Design review: a minibinder for a bacterial SCP domain-containing protein

The target is an SCP domain-containing protein from Bacteria, and the sequence given may be one domain of it.

Target sequence: MLGLINQERTNQGLAPYSLQAPLQAAARLHSTDMACNDFLSHTGSDGSTVRDRIERQGYSWSWAGENIFATGDTSSNAPQRAFTWWMNSAPHRANLLSPNYTDIGLGYAYSADSSYGGYFTAVFARP

Starting binder sequence: QMSSMAMLIVKGDYTFDAEVKLLPDGTYNLVVSVTKKGVKKPLKKKVLKNATAEEVEKAKQEHLDFFEEVVAQ

Folding the sequences together gives this model.
């Protein structure tokens, strides 16, 4: 996932995103929340948004963004599928290729009991 | 199988939020909004039911354009 995103950024003349542990933690926790509680939303089960979740991990931001994707496809192709869906939607592609962010975190969670099965979260931010 | 996606952008007190669900019949449900922290009523909002892909992308772009205007002030 990160390699696909950063390759496309480099192709567009943009600096690659830097993976940041606080954003990674926020993304992983949100994917887990969605999978375990069976929902797809930027609003967590506790009412939190991406700003709340990255602040809880110690990240101060001036820009923040989030892409989420849920699919029943549990194959090794699922990360490529998420990337392709986001790139084919102008607003979602904007988060992948934005000049406003410097940092990224990526999360995935799976629950067989959930409606979709698999839940991807990408968190984008700039201090 | 069903797939769904959403995206969000936050700058200052402003939030752009788009949530899209692909339905079994190949149409989409969309909720898109621009909100400001501390203001209960969305500054801009649209809900589409059983919409086409073109209708969804148009509504998302209109709200994104509005969001970019308000954050640039």

Every structure and every outcome below is a structure prediction model's opinion of the interface, computed and not measured in a laboratory.

Trial 1. The substitution was Q1D, in the loop that opens the binder, and it ranked about the same as the starting design, which stayed the working design. Q1 had rested against the target's G72 and D73. D1 gave up that packing for a salt bridge with the target's R81, while the binder's E19, on strand 2, lost its hydrogen bond to the target's S41. The new charge pairing may simply have been offset by those losses.

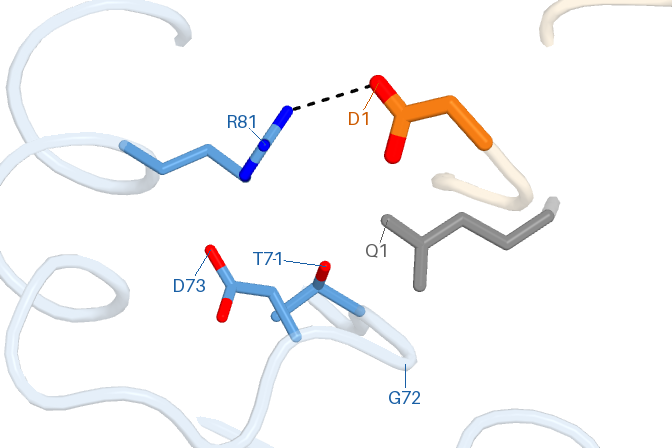
Close-up of Q1D beside the target's T71, G72, D73 and R81, with the old side chain gray, the new one orange and the target's residues blue. Each close-up shows one of several predicted models, with close polar atoms joined by dashes; the text goes by what most predictions agree on, which may be fewer bonds.

Trial 2. K21G, on strand 2, left the predicted ranking essentially unchanged, and the working design stayed as it was. K21 had only grazed the target's Y116, and G21 made no lasting contact at all. E19 again lost its hydrogen bond to the target's S41. Removing a long, charged side chain probably mattered little because it had contributed so little to the interface.

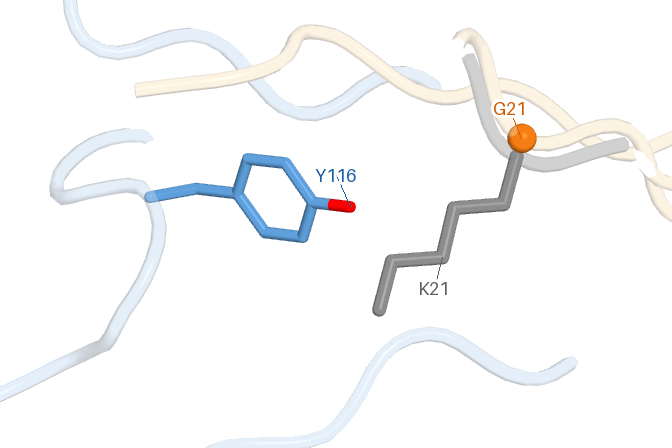
Close-up of K21G near the target's Y116.

Trial 3. A6G, in the middle of strand 1, ranked better and became the working design. A6 had packed its small side chain on the target's H42 and I68; G6 lost that packing but kept its backbone pairing with I68 and its backbone hydrogen bond to H92. Nearby, the binder's L8 lost a backbone hydrogen bond to H42, while the side chain of E19 gained one to the backbone of H42 and packed on that residue. A likely reading is that the strand sits so close to the target here that even a methyl group is a burden.

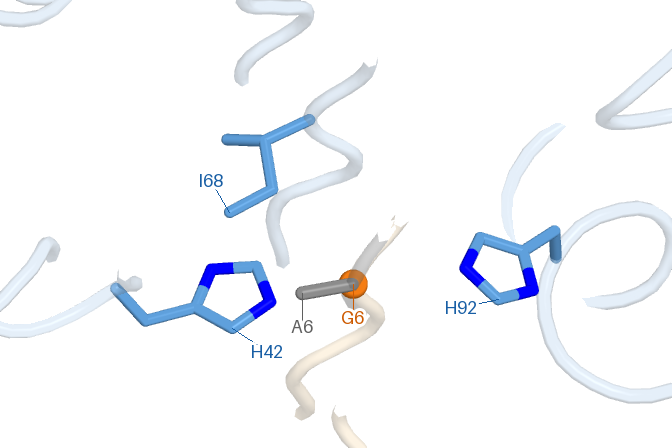
Close-up of A6G with the target's H42, I68 and H92.

Trial 4. Y14H, on strand 2, made no real difference to the ranking, so the A6G design was kept. Both the tyrosine and the histidine only brushed the target's R51. Elsewhere, L8 lost its packing on the target's V50 and E19 lost its packing on S41. One aromatic ring replaced another at the margin of the interface, which may be why the prediction hardly moved.

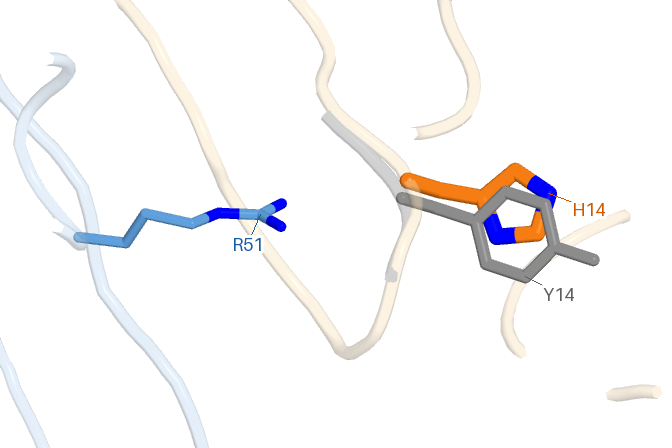
Close-up of Y14H near the target's R51.

Trial 5. E62D, on the binder's helix, was predicted to be harmless, with a ranking level with the working design, which was retained. Neither the glutamate nor the aspartate made a lasting contact with the target. The substitution shortened the side chain and kept its negative charge, so a flat result is what one would expect of a position away from the interface.

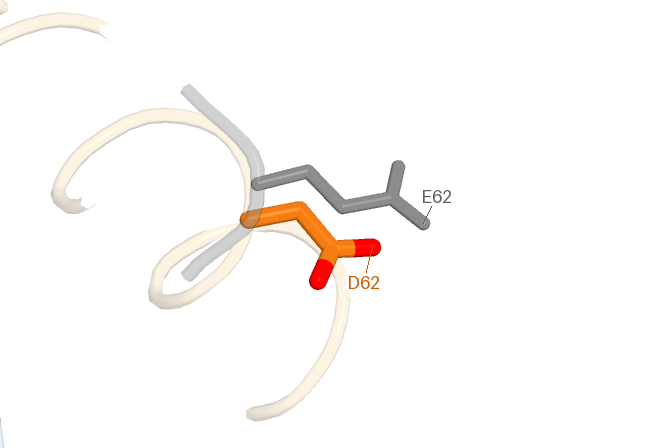
Close-up of E62D, where no target residue is close enough to be drawn.

Trial 6. E19I, on strand 2, brought a predicted gain, and the working design now carried it along with A6G. E19 had hydrogen-bonded to the target's S41 and to the backbone of H42, and had packed on both residues. I19 kept only the packing on S41. The design therefore improved while losing polar contacts; perhaps a greasy, uncharged side chain suits this spot better than an acid that must be partly stripped of water.

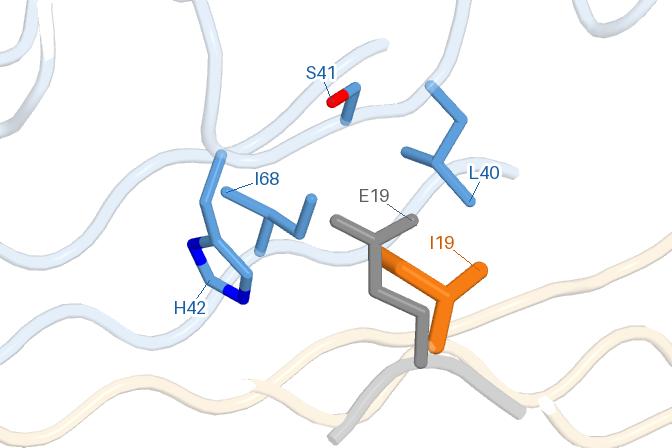
Close-up of E19I with the target's L40, S41, H42 and I68.

Trial 7. Q1D, now made in the newer working design, again ranked about the same and was not carried forward. Q1 had packed on the target's G72. D1 kept that contact and added side-chain hydrogen bonds to the backbones of G72 and D73, while the binder's M5 gained packing on F69. These extra contacts brought no predicted benefit, possibly because the new acid also lies close to the acidic D73.

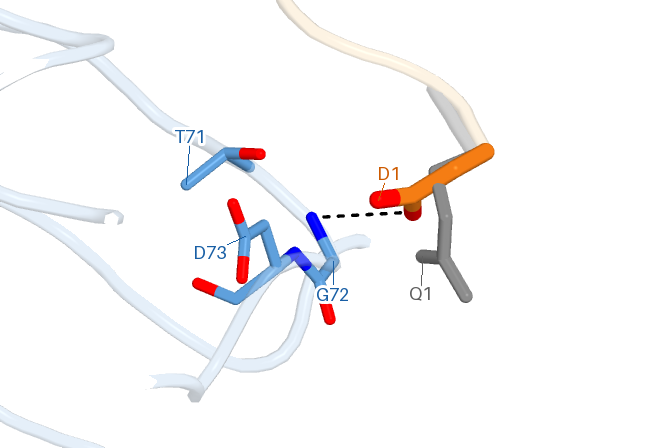
Close-up of Q1D with the target's T71, G72 and D73.

Trial 8. V10Q, towards the end of strand 1, ranked better and joined the working design. V10 had packed on the target's W61 and paired through its backbone with A64. Q10 kept both contacts, and its side chain added hydrogen bonds to T49 and to the backbone of R51, as well as packing on V50 and R51. The binder's G12 and T15 each lost a hydrogen bond to R51. The longer, neutral polar side chain probably suits this mixed surface because it can both pack and hydrogen-bond.

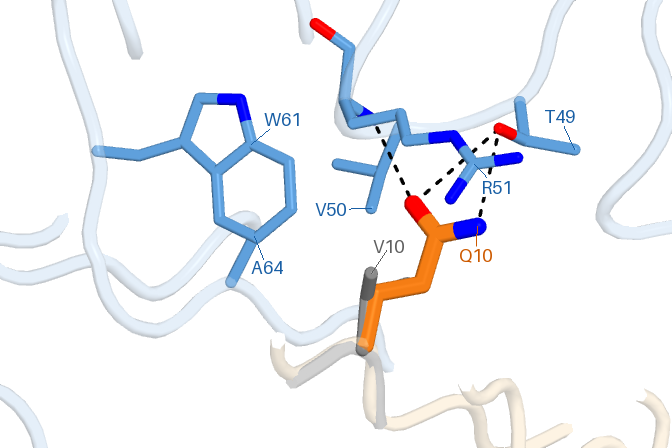
Close-up of V10Q with the target's T49, V50, R51, W61 and A64.

Trial 9. L8K, in the core of strand 1, ranked far worse, and the working design stood. L8 had packed on the target's H42 and V50, with its backbone bonded to E66 and N95. K8 kept the backbone bonds and the contact with H42 but lost V50, and the binder's D17 also came away from H42. The likely cost was placing a positive charge where a greasy side chain had been packed.

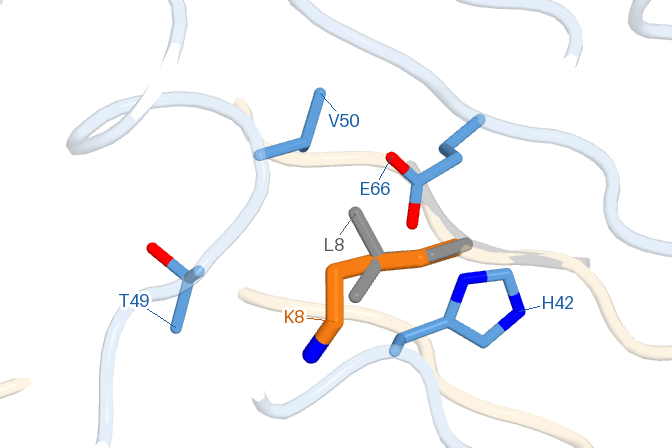
Close-up of L8K with the target's H42, T49, V50 and E66.

Trial 10. K60E/V71I, two substitutions on the helix, together ranked better, and both entered the working design. K60 had hydrogen-bonded to the target's S89 and packed on P91; E60 kept only the packing. V71 had just touched W63, whereas I71 packed on it. The binder's E57 lost its contacts with S89, and L64 lost its packing on P91. The fuller greasy contact with W63 may have helped, but the pair was never separated, so neither substitution can be given the credit.

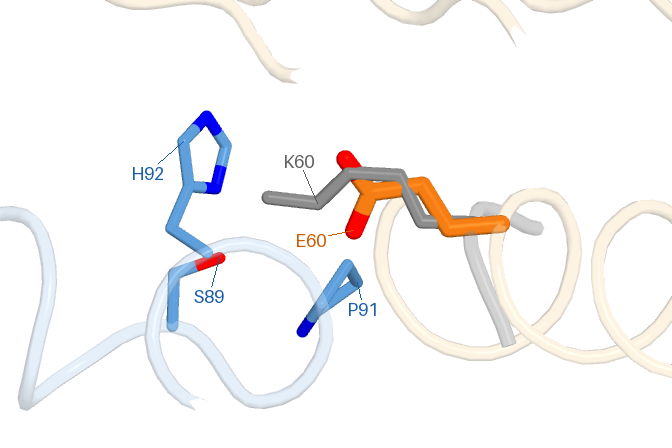
Close-up of K60E, one of the two substitutions in this trial, with the target's S89, P91 and H92.

Trial 11. Q10E, on strand 1, ranked worse than the working design, which kept its glutamine. Both side chains packed on the target's V50, R51 and W61 and hydrogen-bonded to the backbone of R51. E10 added a salt bridge with R51 but lost the hydrogen bond to T49. The binder's K37 also stopped packing on R51 and was left near it with a like charge. It seems that the added charge pairing did not repay what the neutral side chain had offered.

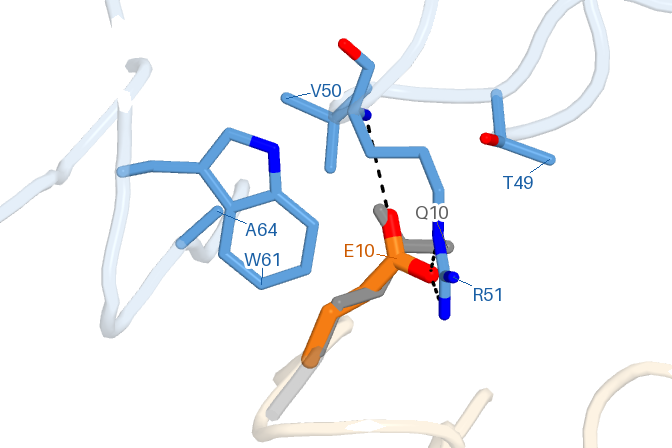
Close-up of Q10E with the target's T49, V50, R51, W61 and A64.

Trial 12. L8F, in the core of strand 1, lowered the predicted affinity, and the working design was unchanged. F8 kept every contact of L8, including packing on the target's H42 and V50, and added G65 and E66. The binder's neighbouring Q10, however, lost its hydrogen bonds to T49 and to the backbone of R51, along with its packing on V50. The ring is bulkier than leucine, so it may have gained its own contacts at the expense of its neighbour's.

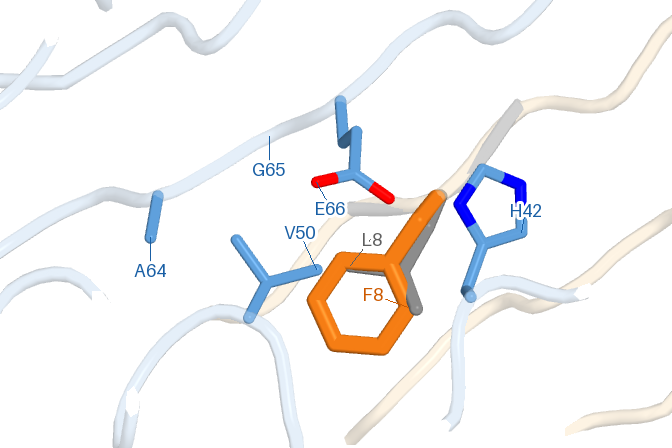
Close-up of L8F with the target's H42, V50, A64, G65 and E66.

Trial 13. G6A, which put back the original alanine on strand 1, ranked far worse, and glycine stayed. A6 packed on the target's H42 and I68 and gained a backbone hydrogen bond to H42, while L8 gained one too. Only D17's packing on H42 was lost. On contacts alone this looks like an improvement, so the drop fits the idea that the methyl group crowds a tight spot.

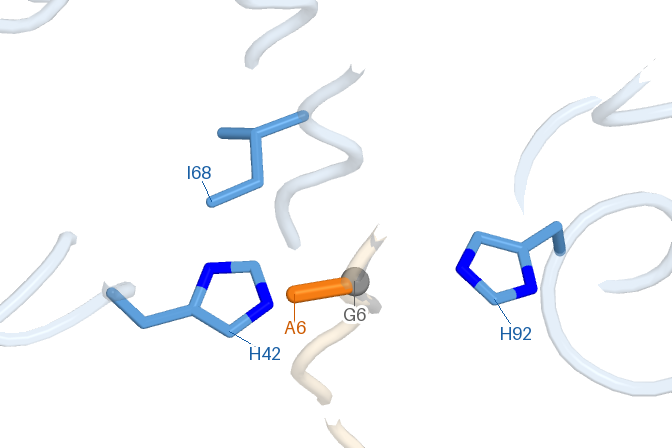
Close-up of G6A with the target's H42, I68 and H92.

Trial 14. E68F, on the helix, was predicted to be helpful and was carried into the working design. E68 had made no lasting contact with the target, whereas F68 packed on W63. The binder's I19 also gained packing on H42, L64 on P91, and A18 a backbone hydrogen bond to H42. Against that, G6 and M7 lost backbone hydrogen bonds to H92, and K37 lost its packing on R51. An aromatic ring against a tryptophan is a natural match, and probably a better use of this position than an idle charge.

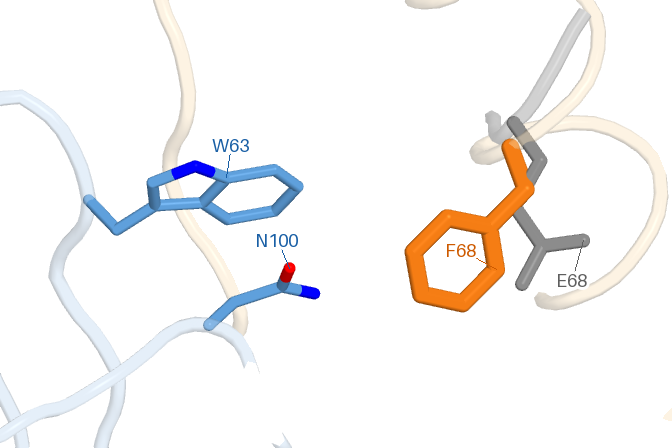
Close-up of E68F with the target's W63 and N100.

Trial 15. G6A, made this time in the design carrying E68F, brought a large predicted loss, and the working design kept G6. A6 again packed on the target's H42 and I68 and formed a backbone hydrogen bond to H92. Other contacts slipped: M2 lost its backbone pairing with G72, S3 its hydrogen bond to T71, and L8 its packing on V50. Crowding by the methyl group remains the simplest explanation, here with signs of disturbance along the strand.

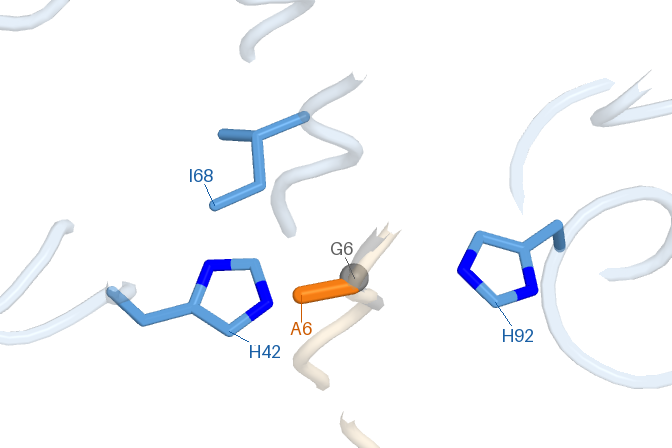
Close-up of G6A, in the design carrying E68F, with the target's H42, I68 and H92.

Trial 16. S3E, near the start of strand 1, ranked on a par with the working design, which was left alone. S3 had packed on the target's F69, T71 and W85 and hydrogen-bonded to T71. E3 kept all of this and added a salt bridge with R81 and a hydrogen bond to W85, but M2 lost its backbone pairing with G72. Opposite charges suit each other, yet any benefit may have been spent on that lost pairing.

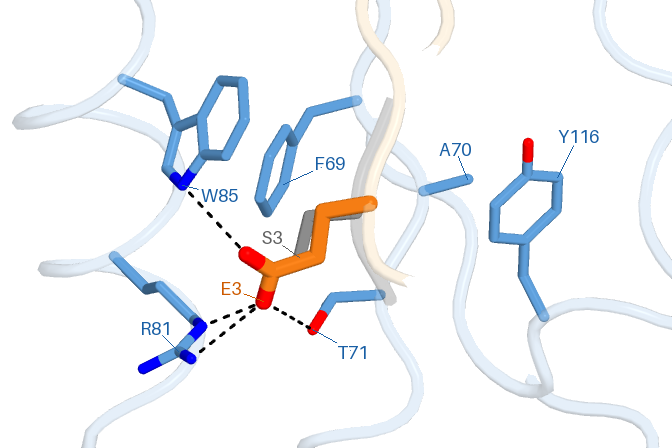
Close-up of S3E with the target's F69, A70, T71, R81, W85 and Y116.

Trial 17. S4F, on strand 1, gave no clear change in predicted affinity, and S4 was kept. S4 had hydrogen-bonded to the target's Y116 and packed on it. F4 lost the hydrogen bond but still packed on Y116 and reached L40, I68 and A70 as well, with the backbone pairing to A70 intact. Meanwhile S3 lost its packing on F69, and Q10 its packing on V50 and W61. The greasy contact gained by the large ring may have been cancelled by these losses.

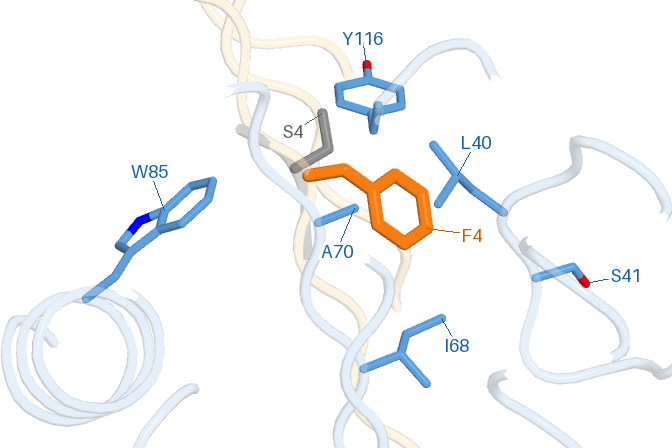
Close-up of S4F with the target's L40, S41, I68, A70, W85 and Y116.

Trial 18. Q10V, which restored the original valine on strand 1, ranked worse, and Q10 stayed in the working design. V10 held on to the packing on the target's W61 and the backbone pairing with A64, but lost the hydrogen bonds to T49 and the backbone of R51 and the packing on V50 and R51. G6 and M7 gained backbone hydrogen bonds to H92, which evidently did not make up the difference. Valine has no polar group to replace what glutamine offered.

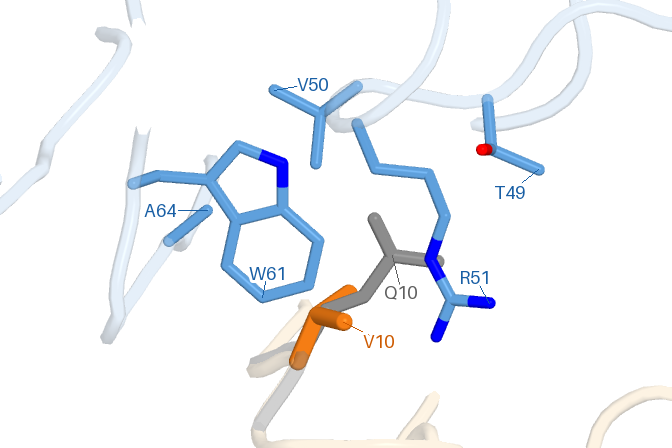
Close-up of Q10V with the target's T49, V50, R51, W61 and A64.

Trial 19. Q61R, on the helix, was predicted to be harmful, and the working design kept Q61. Q61 had only skimmed the target's A90 and P91, and R61 touched P91 just as lightly. The one other recorded change was the loss of A18's backbone hydrogen bond to H42. These contacts do not really explain the result.

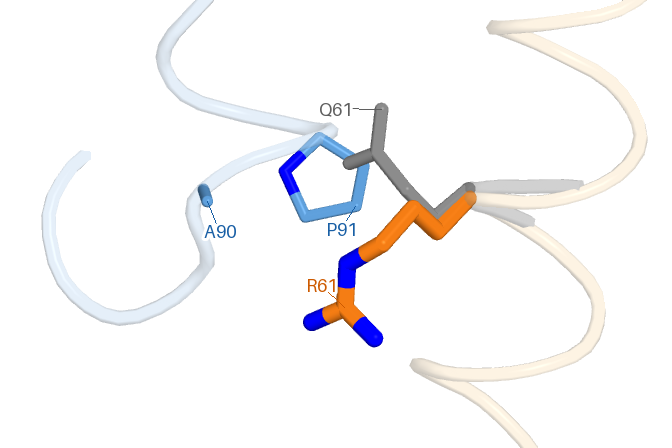
Close-up of Q61R with the target's A90 and P91.

The overall best is the working design that came out of trial 14, carrying A6G/V10Q/E19I/K60E/E68F/V71I. It ranked far better than the starting design, and the model is confident in its predicted interface, though whether it binds remains unknown.

Final binder sequence: QMSSMGMLIQKGDYTFDAIVKLLPDGTYNLVVSVTKKGVKKPLKKKVLKNATAEEVEKAEQEHLDFFFEVIAQ

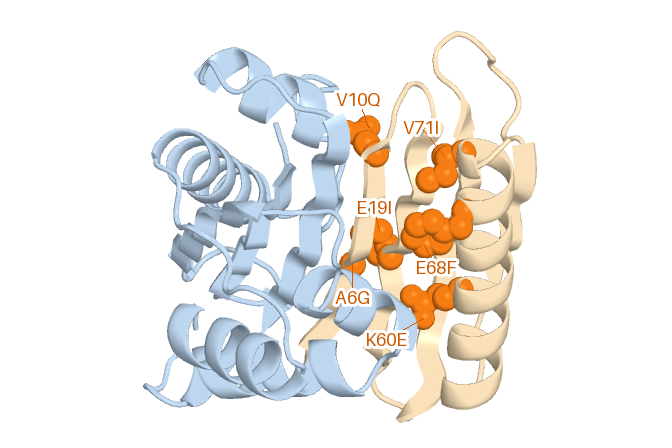
The whole final complex, with the target in pale blue, the binder in pale orange and the side chains that differ from the start as orange spheres.

What this target wants from a binder

The predictions favor a binder whose first strand lies along the target strand running from A64 to A70. In the final model, S4, G6, L8 and Q10 pair through their backbones with the target's A70, I68, E66 and A64, and their side chains need different things.

Position 6 favors glycine: alanine ranked lower whenever the two were compared, even though it made more contacts. Position 8 favors leucine, a mid-sized greasy side chain against H42 and V50; lysine was heavily penalized and phenylalanine was also worse. Position 10 favors glutamine, which is neutral, polar and long enough to reach T49 and R51; both valine and glutamate ranked below it.

On strand 2, position 19 favored isoleucine over glutamate beside S41 and H42. On the helix, the target's W63 appears to welcome greasy side chains. Phenylalanine at position 68 was supported by its own trial, while isoleucine at 71 was tested only together with K60E, so its share of that gain is unknown. M5, M7, I9 and L22 also pack on the target in the final model, but they were never varied, so their importance is untested.

The edges were more forgiving. Acids at positions 1 and 3 could reach R81, yet brought no predicted gain, and phenylalanine at position 4 did no better than serine. Changes at 14, 21 and 62, where contact was slight or absent, were neutral. Arginine at 61 is best avoided, although the reason is unclear.

The main things to avoid are extra bulk at position 6, charge or an aromatic ring at position 8, and the loss of glutamine's neutral polar reach at position 10. A broader caution follows: added contacts, even salt bridges, did not reliably improve the ranking, so a new contact is best weighed against what its neighbours lose.